Client: Which residue stands out at this site on the target, a DUF4174 domain-containing protein from Microbulbifer?

Consultant: A helix glutamate, whose negative charge meets arginines on the starting nanobody. All structures and binding effects here are computed, not measured.

Client: The target sequence is: MKSLVFTTLCLLLAQAGNAEDEGMENLSPLQWQNRILLVRSPKAAPDAEHQLRAAETAISERHLLWFLITAEGIRTNHAGTVSKQFTPNILERYFADQGTNVVLIGKDGGVKARARSLDLEAIFSLIDSMPMRREEMRRQAE

The starting nanobody is: DVQLQASGGGSVQAGGSLRLSCVASQNTSVILLMGWYRQVPGSQRERVALITADGASYAGSVEGRFTISRDNAKNSIYLQMNNLKPEDSAVYYCRAIDYSVYWGQGTQVTVSS

Predicted starting complex, target first:
């Protein structure tokens, strides 16, 4: 009796530990849930992070998750964990060219904009022009 | 621009070890990603081992045998390759990403049976 219970507990702990250690590896789990703002910032992270955190309400209203990739590590408003593969996967998929440091991704998983620098007002204006965002705002006004 | 100089390739018998080095022309503490890729003739370059501020990641085929490390004081990364197999034979390329993407010249690794 005690051995069977102990074995079951060990299996559950091993499964839970493996799930927690892997974390999110890419943006696929966020599709149809969130718009995504990716920012690559090797040197200017404090200013970009301050701007993003200061705009928390406007970001939340638009279902926007942001990921700020710096040489010191990733910063984000995403509550979950990311795996060690996340940053390499993002850099290789979305930042393969020169001149792109900001990428906006729609809820459908498609790239909606690329820019050299973060202009959050421009990002919000672009999001607000999208049909899905206009429908969201109409539902909220009801 | 970042220049990358890779070294440490060579020939070794299966089961042997090699250590690759890659020296960057600028401070690696401002580089988002550094790592190693390899290419066998007729194939695309494949990821081997990458390092960011969030840690290291490995291709499944090398996990447990290869170790990537970074030494910011020397602007370098290293790839310790243990228990080498003939299928590890390839040209190994160092890569770096900051505001741009940089590749080093390849270094040949040949593992004989």
């Amino acid at each position: 009796m005690k051995s069977l219970v102990f074995t079951t507990l060990c299996l559950l702990l091993a499964q839970a530990g493996n799930a927690e250690d892997e974390g999110m590896e890419n943006l696929s789990p966020l599709q149809w849930q969130n718009r995504i703002l990716l920012v690559r910032s090797p040197k200017a992270a404090p200013d970009a992070e301050h701007q993003l955190r200061a705009a928390e309400t406007a970001i939340s209203e638009r279902h926007l998750l942001w990921f700020l990739i710096t040489a010191e590590g990733i910063r984000t408003n995403h509550a979950g964990t990311v795996s060690k593969q996340f940053t390499p996967n993002i850099l290789e998929r979305y930042f393969a060219d020169q001149g792109t440091n900001v990428v906006l991704i729609g809820k459908d998983g498609g790239v909606k904009a690329r820019a050299r620098s973060l202009d959050l007002e421009a990002i919000f204006s672009l999001i607000d022009s999208m049909p899905m965002r206009r429908e969201e705002m109409r539902r909220q006004a009801e | 621009d970042v220049q990358l100089q890779a070294s440490g390739g060579g020939s070794v018998q299966a089961g042997g070890s090699l250590r690759l080095s890659c020296v960057a022309s600028q401070n690696t503490s401002v580089i988002l990603l550094m790592g190693w890729y390899r290419q066998v003739p007729g194939s695309q370059r494949e990821r081997v081992a990458l390092i960011t501020a969030d840690g290291a990641s490995y291709a499944g085929s090398v996990e447990g045998r290869f170790t990537i490390s970074r030494d910011n004081a020397k602007n370098s990364i290293y790839l310790q390759m243990n228990n080498l197999k003939p299928e590890d034979s390839a040209v190994y390329y160092c890569r770096a990403i900051d505001y741009s993407v940089y590749w080093g010249q390849g270094t040949q690794v040949t593992v004989s049976s």

What holds them together?

Consultant: Numbering sequentially along each chain, without an antibody scheme, that glutamate is Glu92. It forms salt bridges with the binder's Arg47 and Arg95 and a hydrogen bond with its Tyr37. The binder's CDR loops cover the target's nearby Pro88 and Leu91 and reach its Arg40 and Pro42. This design is our baseline until a better one replaces it.

Client: What happens if the binder takes Leu50 to Ile and Thr52 to Lys in CDR2, with Ile97 to Tyr in CDR3?

Consultant: Computed binding goes down sharply, and no reliable docking emerges. Originally, Leu50 and Thr52 lie against the target's Pro88, and Ile97 against its Leu91. Reshaping these contacts may spoil the fit, but no single swap can be blamed.

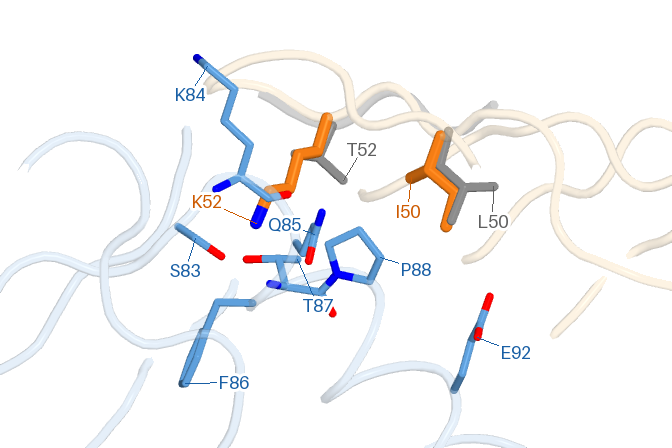
Thr52 to Lys and Leu50 to Ile, laid onto the earlier pose near target Thr87 and Pro88, with old side chains gray, new ones orange and target residues blue. Dashes in these pictures mark polar contacts in a single prediction; the text counts only contacts that most of the models share.

Client: And Leu32 to Phe, in CDR1?

Consultant: It is predicted to bind far more weakly, with its placement uncertain. Leu32 nestles among the target's Arg40, Pro42, Ile69, Thr70 and Leu91, where a rigid ring may be too bulky.

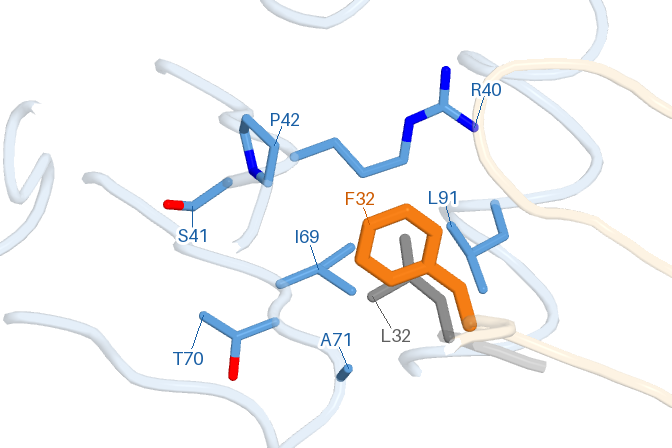
Leu32 to Phe near target Arg40, Pro42, Ile69 and Leu91.

Client: What about Val30 to Ser in CDR1, with Asp98 to Ser and Ser100 to Gly in CDR3?

Consultant: Computed binding goes up, and all three swaps enter the baseline. Position 30 still only grazes the target. Ser98 keeps the backbone hydrogen bond to the target's Arg40 but leaves its Pro42, while Gly100 has less contact with its Gln98. These contacts don't explain the gain.

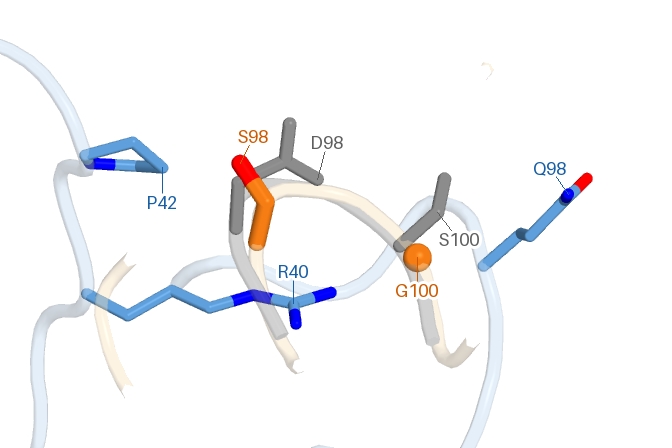
Asp98 to Ser and Ser100 to Gly near target Arg40, Pro42 and Gln98.

Client: Ser30 to Asp, Thr52 to Asn and Tyr99 to Phe?

Consultant: This design is predicted to bind much more weakly. Asp30 gains a salt bridge to the target's Lys43, but Asn52 only brushes the Thr87 and Pro88 that threonine lay against. Phe99 keeps its backbone bond to the target's Arg40, though Tyr99's contact with Asn101 is gone. The losses may outweigh the new charge pair.

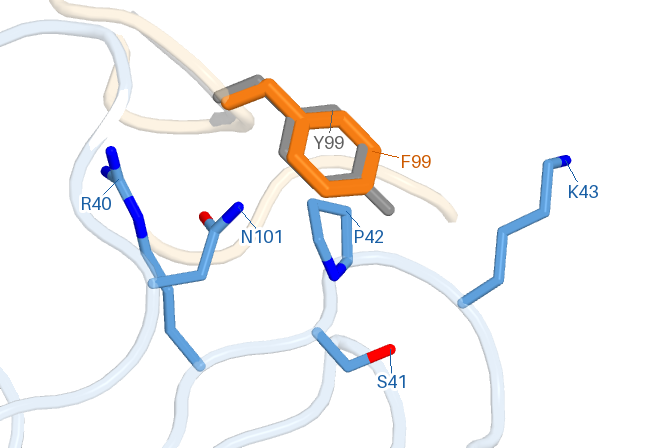
Tyr99 to Phe near target Arg40, Pro42 and Asn101.

Client: How does Leu32 to Thr fare?

Consultant: Computed binding goes down steeply, leaving no dependable arrangement. The baseline leucine now also reaches the target's Ala71. Shorter, polar threonine probably cannot fill the same space.

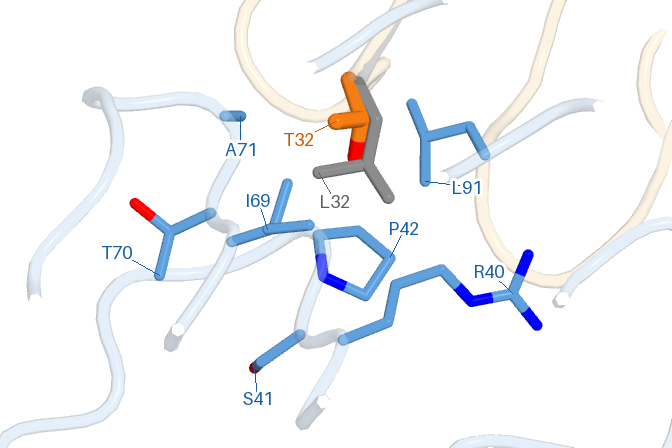
Leu32 to Thr near target Pro42, Ile69, Ala71 and Leu91.

Client: Ala53 to Asp, in CDR2?

Consultant: It is predicted to bind far more weakly. Alanine rests against the target's Glu72; aspartate adds contact with Ala71 and Gly73, including a hydrogen bond to Gly73's backbone. Placing a negative charge beside Glu72 may cost more than those additions repay.

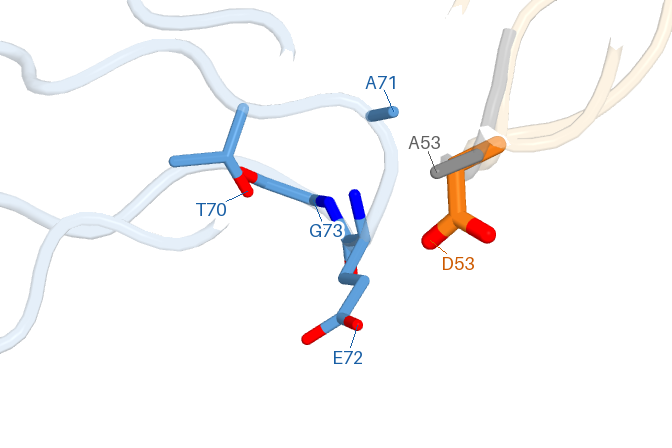
Ala53 to Asp near target Ala71, Glu72 and Gly73.

Client: Leu32 to Val, Leu33 to His and Ile97 to Leu?

Consultant: Computed binding goes down a long way, and the complex cannot be placed with confidence. All three original residues touch the target's Leu91. Shortening one, making another polar and rebranching the third plausibly disrupts that hydrophobic cluster.

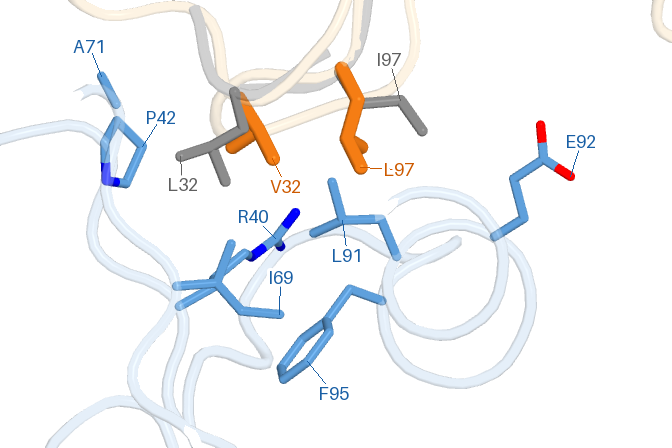
Leu32 to Val and Ile97 to Leu, laid onto the earlier pose near target Arg40, Leu91 and Phe95.

Client: What does Asp54 to Glu do in CDR2?

Consultant: The design is predicted to bind more tightly and becomes the baseline. Like aspartate, glutamate lies against the target's Ile74 and hydrogen-bonds to its backbone and to Thr87, though contact with Gly73 goes. The extra carbon may let those bonds form with less strain.

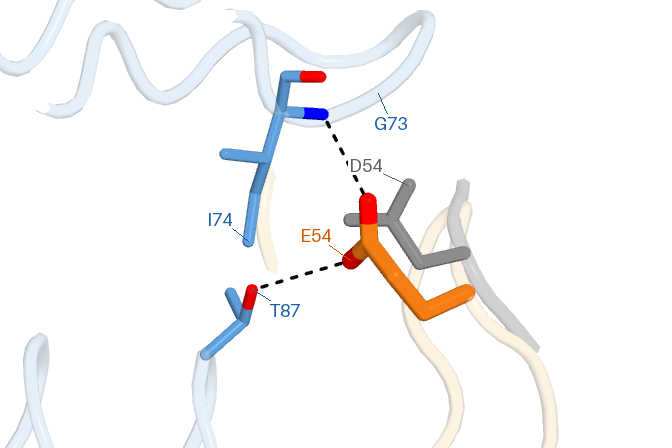
Asp54 to Glu near target Gly73, Ile74 and Thr87.

Client: Leu33 to Met, with Ser98 to Val and Tyr102 to Asn in CDR3?

Consultant: Computed binding goes down heavily, without a trustworthy structure. In the baseline, Leu33 covers the target's Pro88 and Leu91, Ser98 bonds to its Arg40, and Tyr102 skims its Gln98. Flexible methionine may fit less snugly, or valine may distort the loop; this design cannot separate the causes.

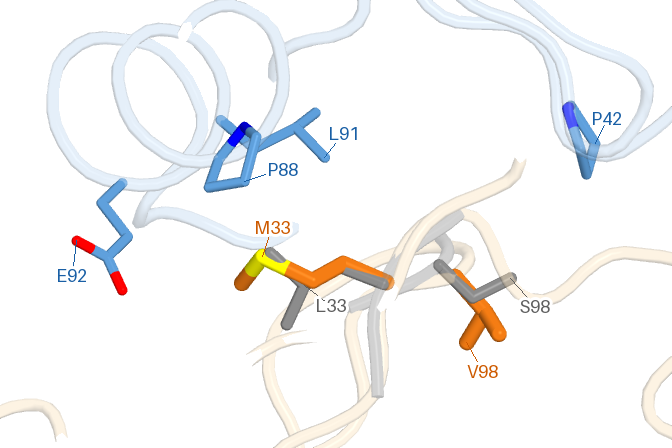
Leu33 to Met and Ser98 to Val near target Pro42, Pro88 and Leu91.

Client: And Ser57 to Val, in CDR2?

Consultant: Computed binding goes up, so valine joins the baseline. Serine touches the target's Lys84, and valine reaches Gln85 as well. Both have carbon-rich stems beneath their polar tips, which probably suit a small hydrophobic partner.

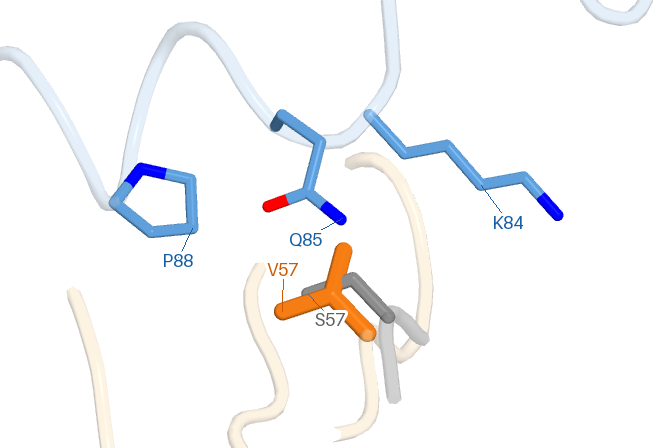
Ser57 to Val near target Lys84, Gln85 and Pro88.

Client: Gly100 to Lys?

Consultant: Computed binding stays about level, and the baseline keeps glycine. Either residue only skirts the target's Arg40 and Gln98, suggesting that lysine finds room but no useful partner.

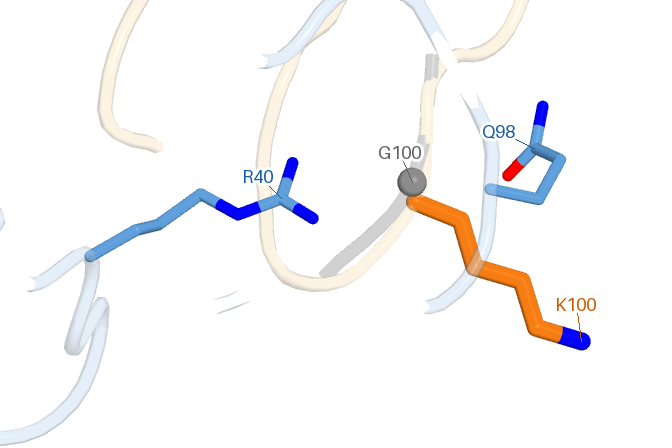
Gly100 to Lys near target Arg40 and Gln98.

Client: Leu33 to Val, Gly100 to Pro and Tyr102 to Leu?

Consultant: Together they are predicted to bind much more weakly. Val33 keeps the target's Leu91 but loses Pro88, Pro100 settles against its Gln98, and Leu102 makes no lasting contact. Elsewhere, the binder's Ser30 gains the target's Pro42 while Leu32 loses it, Thr52 leaves Thr87, and Tyr99 loses its backbone bond to Arg40. A shorter anchor or stiffer loop may be shifting the whole interface.

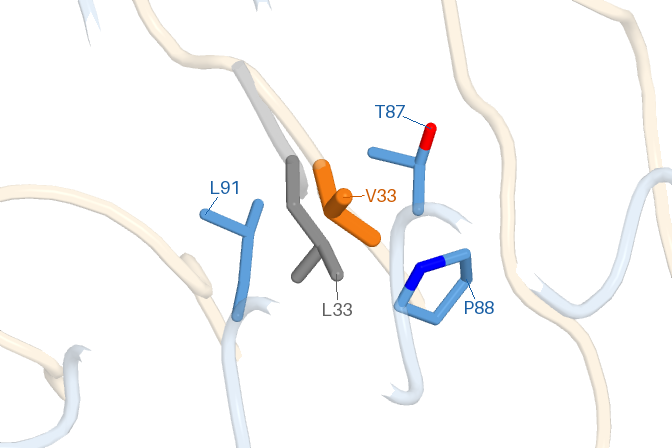
Leu33 to Val near target Thr87, Pro88 and Leu91.

Client: Leu32 to Phe, with Arg95 to Leu and Tyr102 to Trp in CDR3?

Consultant: Computed binding goes down sharply. Leu95 cannot replace arginine's salt bridge to the target's Glu92. Phe32 gains the target's Ser41 but loses Ala71 and Leu91, while Trp102 remains peripheral. The binder's Glu54 also stops resting against the target's Ile74. The missing salt bridge is a likely contributor, though it isn't isolated.

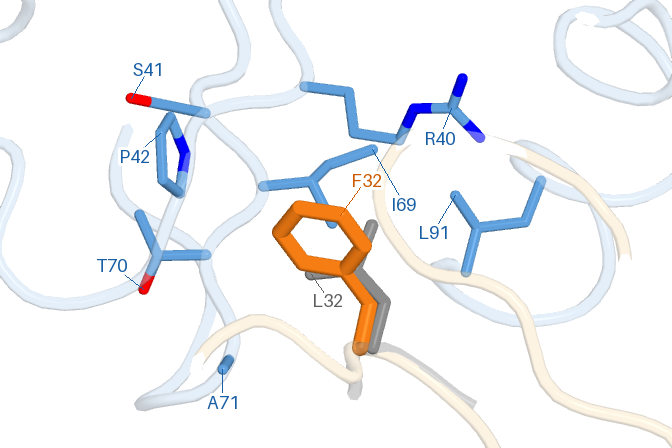
Leu32 to Phe near target Ser41, Ala71 and Leu91.

Client: Ile31 to Val in CDR1, with Ser98 to Tyr and Gly100 to Asp?

Consultant: This one is predicted to bind far more weakly. Position 31 still just grazes the target's Ala71, and Asp100 moves against its Gln98. However, Tyr98 lacks serine's backbone bond to the target's Arg40, and the binder's Val101 leaves the target's Ala96. The larger side chains may displace CDR3.

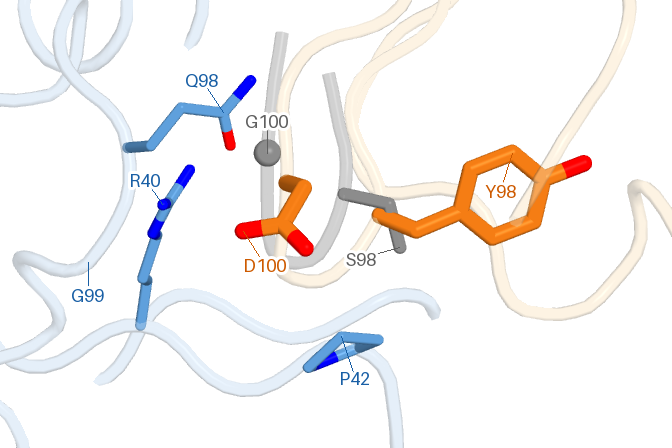
Gly100 to Asp and Ser98 to Tyr near target Arg40, Pro42 and Gln98.

Client: What about Ile97 to Leu alone?

Consultant: Computed binding goes down greatly. Both residues lie against the target's Leu91, so the contacts offer no explanation. Isoleucine branches closer to the backbone, which may better support the loop's shape.

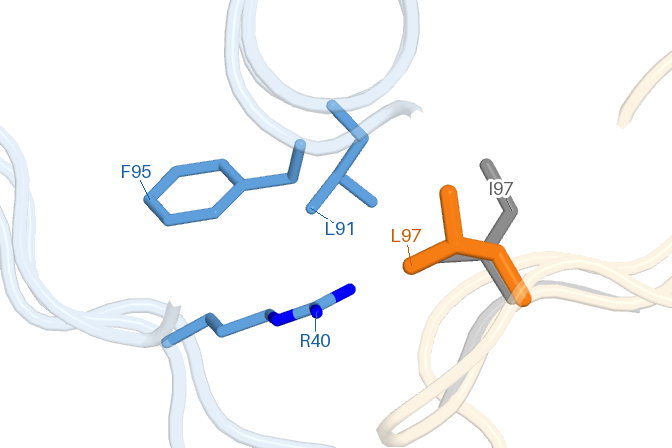
Ile97 to Leu near target Arg40, Leu91 and Phe95.

Client: And Leu32 to Phe alone, on the current baseline?

Consultant: It is predicted to bind much more weakly here too. The ring keeps most of leucine's partners but trades the target's Ala71 for Ser41, and the binder's Val101 loses a backbone hydrogen bond to the target's Gln98. With threonine also faring poorly, the site appears to select for leucine's size and shape.

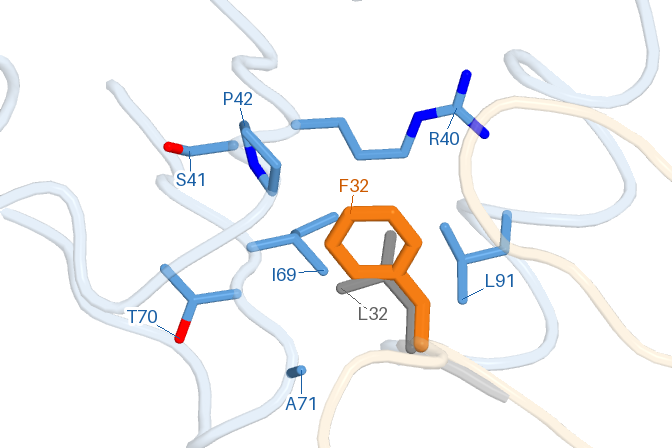
Leu32 to Phe near target Ser41, Pro42, Ala71 and Leu91.

Client: Thr52 to Asp?

Consultant: Computed binding goes down steeply. Aspartate hardly meets the target's Thr87 and Pro88, where threonine sat closely. The binder's Glu54 also loses its bond to Thr87 and its side-on contact with Ile74. Threonine's branched shape probably suits this surface, and the added charge may repel Glu54.

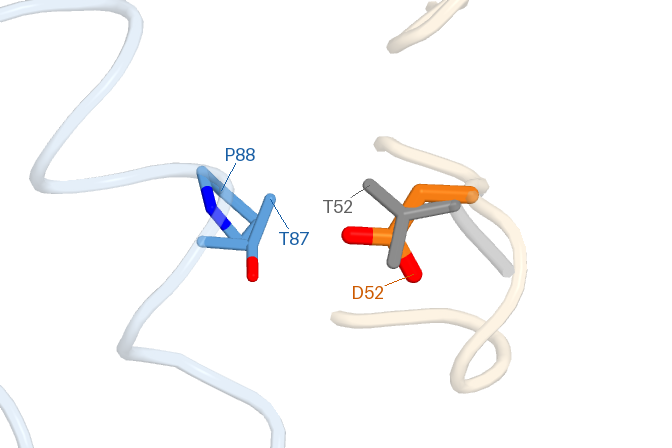
Thr52 to Asp near target Thr87 and Pro88.

Client: Which design comes out best?

Consultant: The one carrying Val30 to Ser, Asp54 to Glu, Ser57 to Val, Asp98 to Ser and Ser100 to Gly. It is predicted to bind far more tightly than the start, with a confidently modelled interface.

Its sequence is: DVQLQASGGGSVQAGGSLRLSCVASQNTSSILLMGWYRQVPGSQRERVALITAEGAVYAGSVEGRFTISRDNAKNSIYLQMNNLKPEDSAVYYCRAISYGVYWGQGTQVTVSS

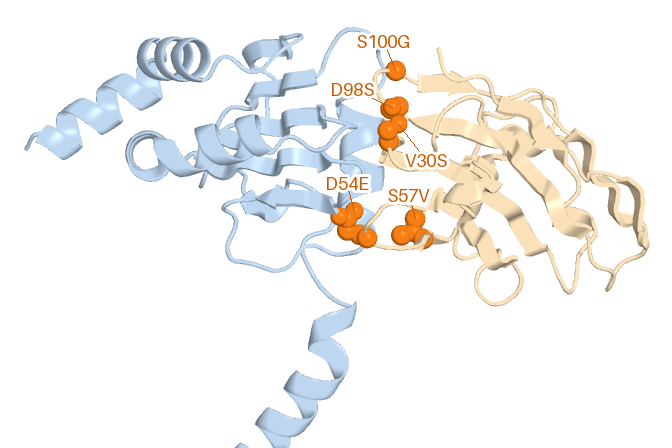
The final complex, with the target pale blue, the binder pale orange and side chains that differ from the start as orange spheres.

Client: So what does this target want from a binder?

Consultant: The predictions favor closely fitted hydrophobic residues around the target's Pro88 and Leu91: Leu32, Leu33, Leu50 and Ile97, with Thr52 alongside. Single swaps support 32, 52 and 97; evidence for the others comes from combinations. The best design also keeps Arg47, Arg95 and Tyr37 facing the target's Glu92, and backbone bonds from Ser98 and Tyr99 to its Arg40.

At the edges, they favor Glu54 between the target's Ile74 and Thr87, Val57 against its Lys84 and Gln85, and small, neutral Ala53 beside its Glu72. They disfavor a ring or a short polar residue at binder position 32, aspartate at 52 or 53, and even leucine at 97. An added hydrogen bond or salt bridge does not guarantee tighter predicted binding.